# Shaping a nanobody against a DUF3887 protein

Our target was a DUF3887 domain-containing protein from Anaerolineaceae.

Target sequence: MKQKILLLLFFLFLTACQSKTTEVPEDIQSISQPMAENILTSLLNDDYTSFQRDFSEKMLSAIDESTFTSIQQSIFNTLGEYQDLTYQQTTLEDGYLVSYYAIQFSGGKLSMRLVLAPEAPYQVEGFWFPDFPTE

Starting nanobody, numbered sequentially along the chain: EVQLVESGGGLVQAGESLRLSCAASGSISDAKEAGWYRQPPGKQREGVAAIMWYGVAFYAESVKGRFAISKANAKNTVYLQMNSLRPEDTAVYYCKVEKIAGAYWGQGTQVTVSS

The two are predicted to dock like this:
């Protein structure tokens, strides 16, 4: 009886302390692509409410409506209108899932980094264009 | 991991200009923002300027119109042009680069503005 209790407690501690293996889900494109499309179409269509759809609480606090407008205007003035996206890859970076998309704008093409939480529901923790023109 | 090294500080008279540089040991193209902070003597560190990945800059009210932040992606370098310097701009100036995992800081460069 004591030995069964010890084995049960040891098993419970092992399972409680065991973290999930963190790797890129095989279906990550089907998860992240609608999120990227929603962000880009919301910026194009001036839809701040839809823009926030997949955001984590931290991300909701980071991008208020005035910031959304600033991003929207900067993209339009520099790159023009969003046209299309193409999935490139997803990596694990500093404990996050980072999905890369090639984004076609009317005025140019850039890579987008879409940063997701590593576990379901994979909320958006950030996005940006690393090589955004600095004219 | 990125190391940041500030340079361009020194002793100047009020009304003069300085240009600070922040050299990164690696790429900063994956940073969401870069900025400058300062710590005046006996005071806490405060924000001075930031430039976002989308090119928009933000400034503390006390430096608007006098300071300009910029970055050169090809050189992995962030700049702070400081014009019309005042004695109250005297501080240690720190470069900051913020990535997904958190912030990286330089060691600072001293700026001293004499009246």
């Amino acid at each position: 009886m004591k030995q069964k209790i010890l084995l049960l407690l040891f098993f419970l501690f092992l399972t409680a302390c065991q973290s999930k293996t963190t790797e890129v889900p095989e279906d990550i494109q089907s998860i992240s692509q609608p999120m990227a499309e929603n962000i880009l179409t919301s910026l194009l269509n001036d839809d701040y409410t839809s823009f926030q759809r997949d955001f984590s609480e931290k991300m909701l606090s980071a991008i208020d409506e005035s910031t959304f407008t600033s991003i929207q205007q900067s993209i339009f003035n520099t790159l023009g209108e969003y046209q299309d996206l193409t999935y490139q890859q997803t990596t694990l970076e500093d404990g996050y899932l980072v999905s890369y998309y090639a984004i076609q704008f009317s005025g140019g093409k850039l890579s987008m980094r879409l940063v997701l939480a590593p576990e379901a529901p994979y909320q958006v923790e950030g996005f940006w264009f690393p090589d955004f023109p600095t004219e | 991991e990125v190391q940041l090294v500030e340079s361009g500080g020194g002793l100047v008279q009020a009304g003069e200009s300085l240009r600070l540089s922040c050299a990164a040991s690696g790429s900063i193209s994956d940073a969401k923002e870069a900025g400058w902070y300062r710590q005046p003597p006996g005071k806490q560190r405060e924000g001075v300027a930031a430039i976002m990945w989308y090119g928009v800059a933000f400034y503390a009210e006390s430096v608007k119109g006098r300071f300009a932040i910029s970055k050169a992606n090809a050189k992995n370098t962030v700049y702070l042009q400081m014009n019309s310097l005042r004695p109250e701009d005297t501080a240690v100036y720190y470069c900051k680069v913020e990535k997904i995992a958190g912030a990286y800081w330089g060691q600072g460069t001293q700026v001293t503005v004499s009246s």

None of these binders was made or tested, so every structure and binding effect is a prediction.

## 1. D30K and K32I

We begin in the binder's CDR1. Predicted binding after D30K and K32I was far worse than that of the starting design, our first template. D30 had made a backbone hydrogen bond to target W128, and K32 had rested against the same tryptophan. The variant could not be placed reliably on the target, and we cannot divide the blame between its changes.

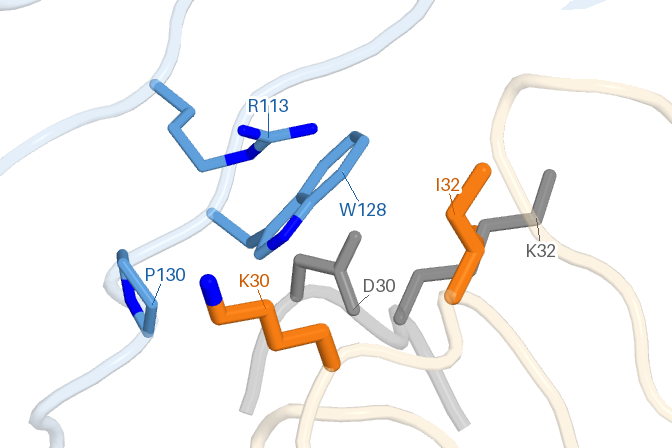
D30K and K32I near target R113, W128 and P130, with old side chains gray, new ones orange and target residues blue. In every panel, a dashed line is a polar contact in that particular model; the discussion ignores those that don't recur across predictions.

## 2. Y54F

For Y54F, in CDR2, computed binding was much lower. The tyrosine had lain against S70, I71 and S74 on a target helix, with a backbone hydrogen bond to S74. Phenylalanine, which lacks only the hydroxyl, gave no trustworthy complex, hinting that a polar group mattered here.

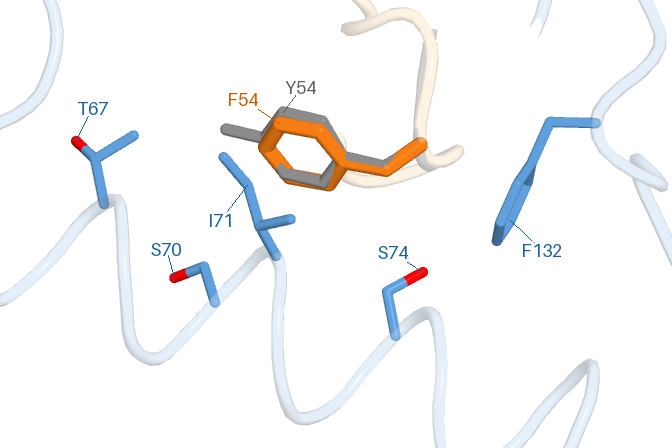
Y54F, overlaid on the template's pose, near target S70, I71, S74 and F132.

## 3. A31V and G102N

With A31V and G102N in place, predicted binding rose, and this became the template. Binder position 31 still only grazed target W128, but in CDR3, N102 hydrogen-bonded to target D94, where glycine had made no lasting contact. Binder D30 also gained a salt bridge and a backbone hydrogen bond with target R113, plus packing against target P130. Either change, or both, could have been responsible.

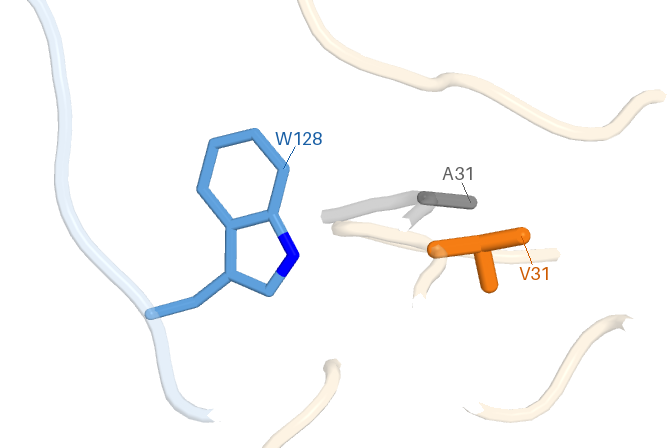
A31V beside target W128.

## 4. Y54H

Our model suggested that Y54H enhanced recognition of the target, and it was carried forward. Histidine hydrogen-bonded to target S70 and nestled against I71, S74 and F132. Perhaps a compact, polar ring suited this mix of serines and hydrophobic side chains. Elsewhere, binder M52 reached target T67, while binder S29 and W53 let go of target D131 and F127, respectively.

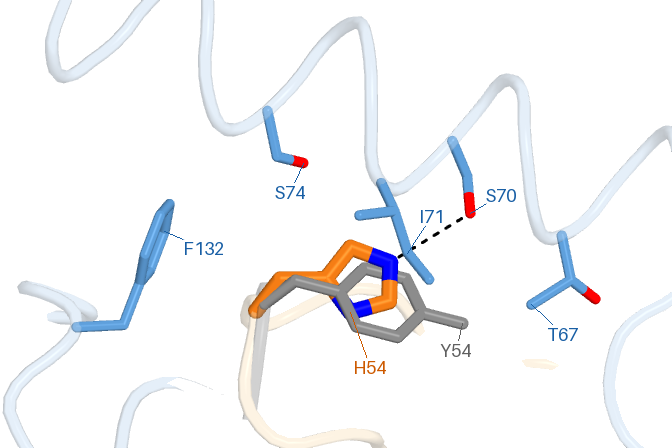
Y54H among target T67, S70, I71, S74 and F132.

## 5. D30Y

Modelled binding after D30Y was far worse than the template's. Recall that the aspartate had engaged target R113, W128 and P130. Tyrosine removed the charge and added bulk, either of which might explain why no convincing complex emerged.

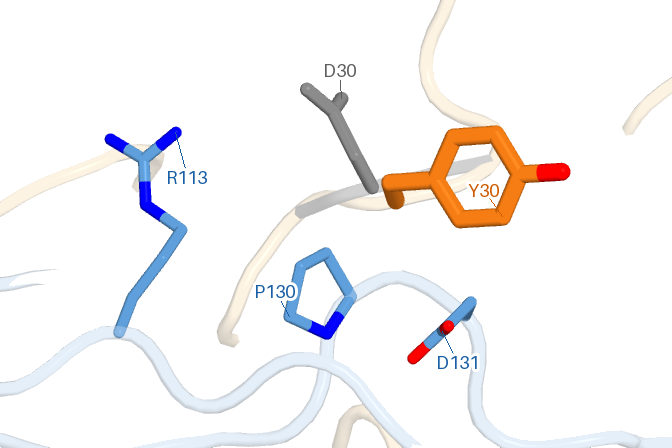
D30Y near target R113, P130 and D131.

## 6. D30F

For D30F, predicted binding was also much lower, again without a dependable placement. Phenylalanine could not supply the aspartate's salt bridge to target R113. With or without a hydroxyl, a large ring seemed a poor fit here.

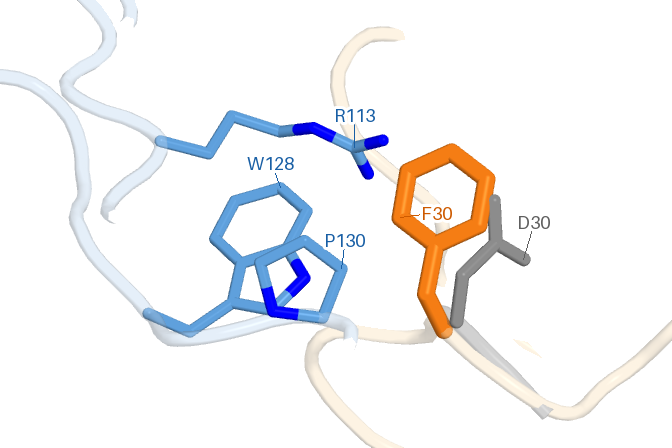
D30F, overlaid on the template's pose, near target R113, W128 and P130.

## 7. D30L and K32G

With D30L and K32G in place, computed binding fell sharply, and the binder's position became uncertain. The pair removed both the charge facing target R113 and the side chain lying against target W128. Their separate costs remained unknown.

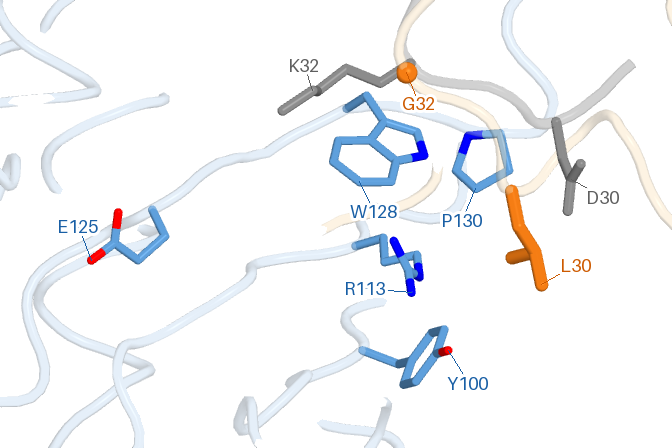
D30L and K32G near target R113, E125, W128 and P130.

## 8. N102G

Our model suggested that N102G severely hindered recognition. The asparagine had hydrogen-bonded to target D94, and with glycine no reliable complex appeared. A looser CDR3 is one possibility, but remember that the starting design had docked with glycine here, so the effect may have depended on the other changes.

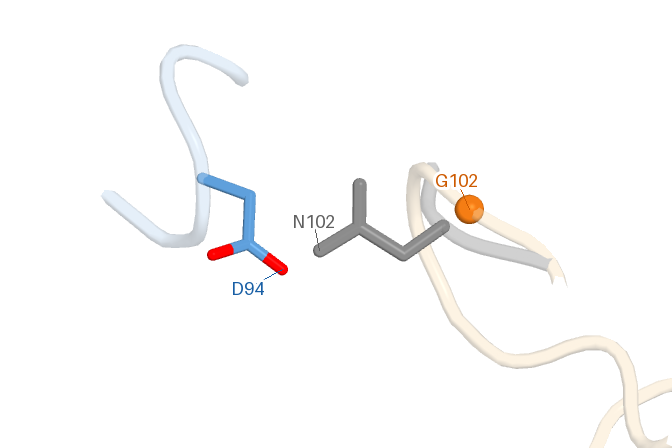
N102G beside target D94.

## 9. K32R

Predicted binding after K32R was on par with that of the template, which kept its lysine. Arginine preserved the packing against target W128 and added a hydrogen bond to the backbone of target E125. It also sat near the positive charge of target K58, so repulsion may have cancelled the gain.

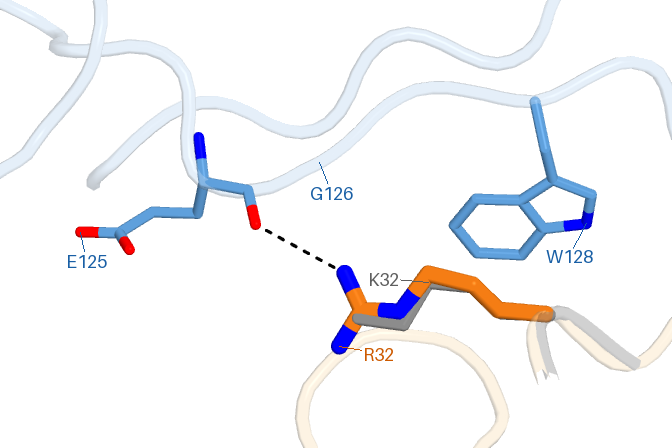
K32R near target E125, G126 and W128.

## 10. A101P

For A101P, in CDR3, computed binding was higher, giving us a new template. Alanine had touched target Y96, while proline touched both E93 and Y96. Its ring may have added surface and steadied the loop. Notice that target R113 switched partners, giving up its bonds with binder D30 for a backbone hydrogen bond with binder I100, which itself lost contact with target V98.

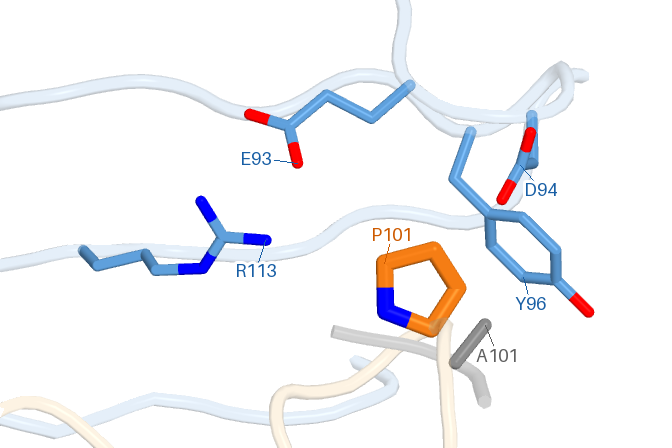
A101P near target E93, D94, Y96 and R113.

## 11. P101S

With P101S in place, predicted binding fell steeply. Serine held on to target Y96 but lost E93, and target R113 went back from binder I100 to D30. Binder H54 and F58 also lost packing against target S70 and T67, respectively. The restored salt bridge did not compensate, which supported the idea that proline held a useful loop shape.

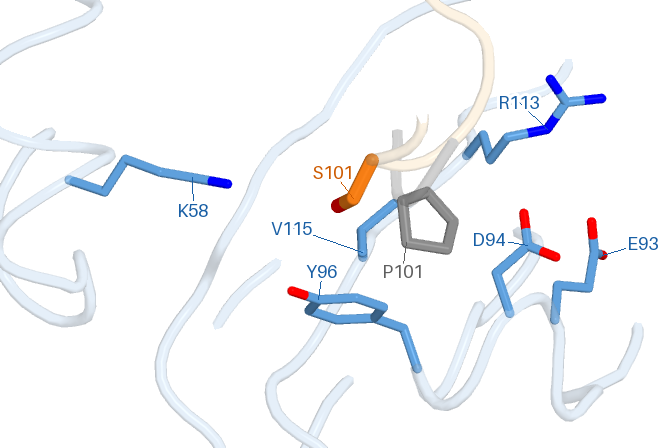
P101S near target E93, D94, Y96 and R113.

## 12. N102T

Our model suggested that N102T hindered recognition, so asparagine stayed. Threonine still hydrogen-bonded to target D94, although over in CDR2, binder F58 slipped away from target T67. The local contacts did not explain the decline.

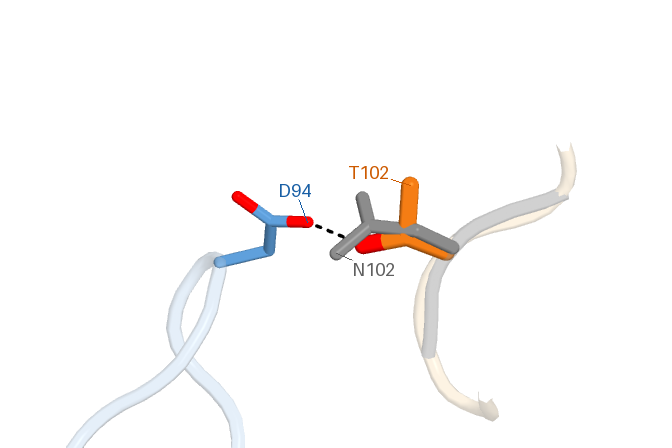
N102T beside target D94.

## 13. V31I

Computed binding after V31I was far worse than the template's. Both side chains merely brushed target W128, yet binder N102 lost its hydrogen bond to target D94. The extra bulk may have disturbed how the binder's loops sat together.

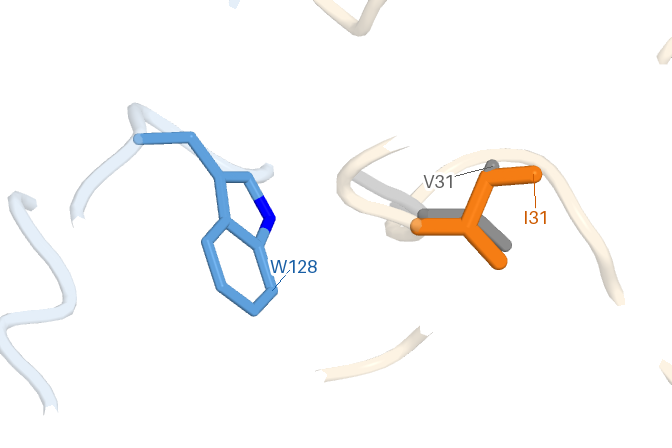
V31I beside target W128.

## 14. A103E

For A103E, predicted binding was higher, and the change joined the template. Neither alanine nor glutamate at this CDR3 position made persistent contact with the target, so the contacts offered no explanation. An effect on loop shape or overall charge would be only a guess.

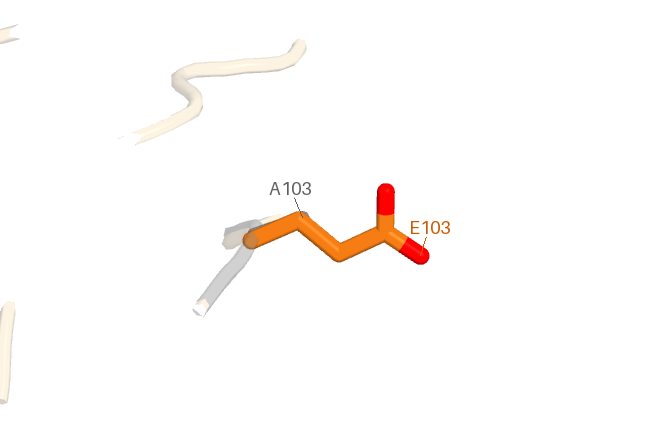
A103E, with no target residue close enough to be drawn.

## 15. H54K

With H54K in place, modelled binding fell a long way, and no credible complex formed. Histidine had hydrogen-bonded to target S70 while fitting against the helix and target F132. A flexible, charged chain apparently could not stand in for a polar ring.

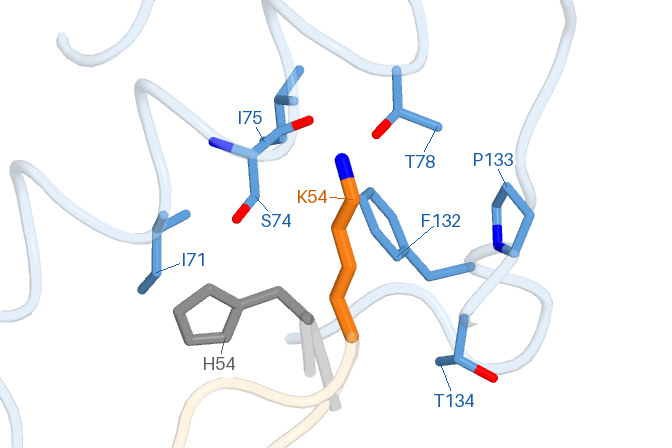
H54K, overlaid on the template's pose, near target I71, S74, I75 and F132.

## 16. F58D and N102A

Our model suggested that F58D and N102A together left recognition about the same, and neither was kept. In this template, binder F58 only skimmed target T67 and S70, and aspartate made no lasting contact. Binder N102 by now only grazed target D94, as did alanine, while binder P101 gained packing there. Both positions may have been peripheral, or the changes may have offset each other.

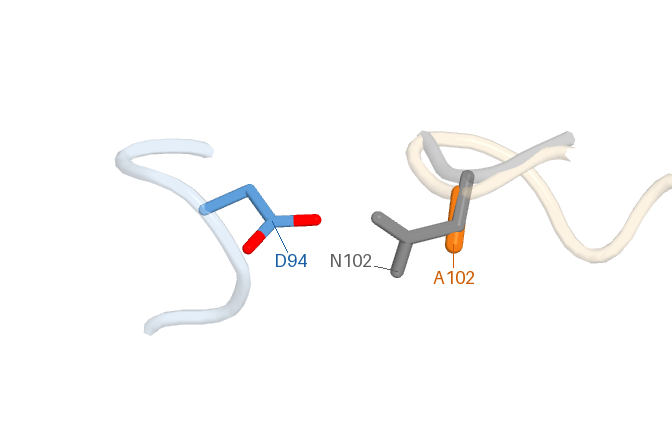
N102A beside target D94.

## 17. D30S

Predicted binding after D30S was worse than that of the template. Serine kept both the backbone hydrogen bond to target W128 and the packing against target P130, so those contacts did not account for the drop. Aspartate's charge may still have helped near target R113, even without a salt bridge.

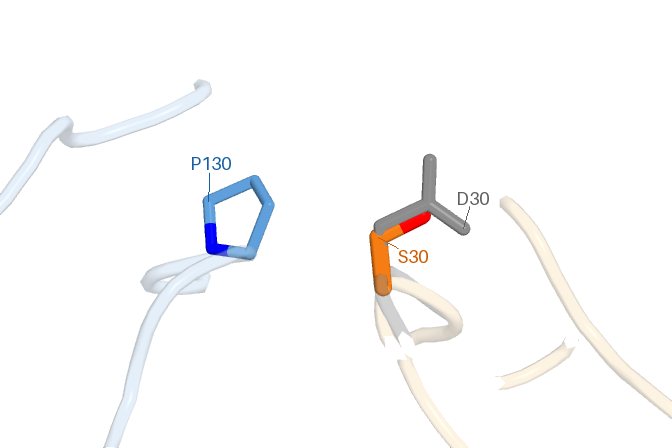
D30S beside target P130.

## What this target wants from a binder

The best design was variant 14, carrying A31V, Y54H, A101P, G102N and A103E. Its predicted binding was far better than the starting design's, and its interface was modelled with confidence.

Final sequence: EVQLVESGGGLVQAGESLRLSCAASGSISDVKEAGWYRQPPGKQREGVAAIMWHGVAFYAESVKGRFAISKANAKNTVYLQMNSLRPEDTAVYYCKVEKIPNEYWGQGTQVTVSS

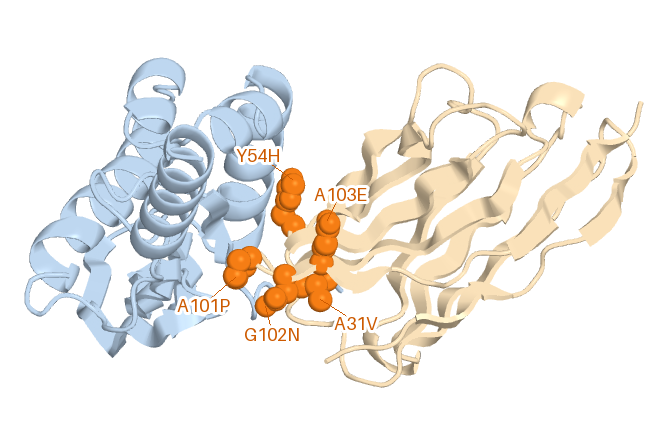
The final complex, with the target pale blue, the binder pale orange and side chains that differ from the start as orange spheres.

So what should we take away? All three binder loops met at target W128, through D30, K32, W53, K99 and I100. In CDR2, M52, W53, H54 and V56 covered the target helix around T67 to S74, and in CDR3, I100 and P101 reached strand residues including target Y96, R113 and V115. Binder positions 52, 53, 56, 99 and 100 were never varied, so their preferences remained open.

The predictions favored a small, acidic side chain at binder position 30, lysine or arginine at 32, a polar ring at 54, preferably histidine, and proline at 101. At the margins, they favored valine over isoleucine at 31, glutamate over alanine at 103, and asparagine over glycine or threonine at 102, although alanine there was tolerated alongside F58D.

They argued most strongly against large rings at 30, extra bulk at 31, phenylalanine or lysine at 54, serine at 101 and a return to glycine at 102. They also favored judging the interface as a whole, since one variant lost a salt bridge and improved, while another regained it and fared far worse.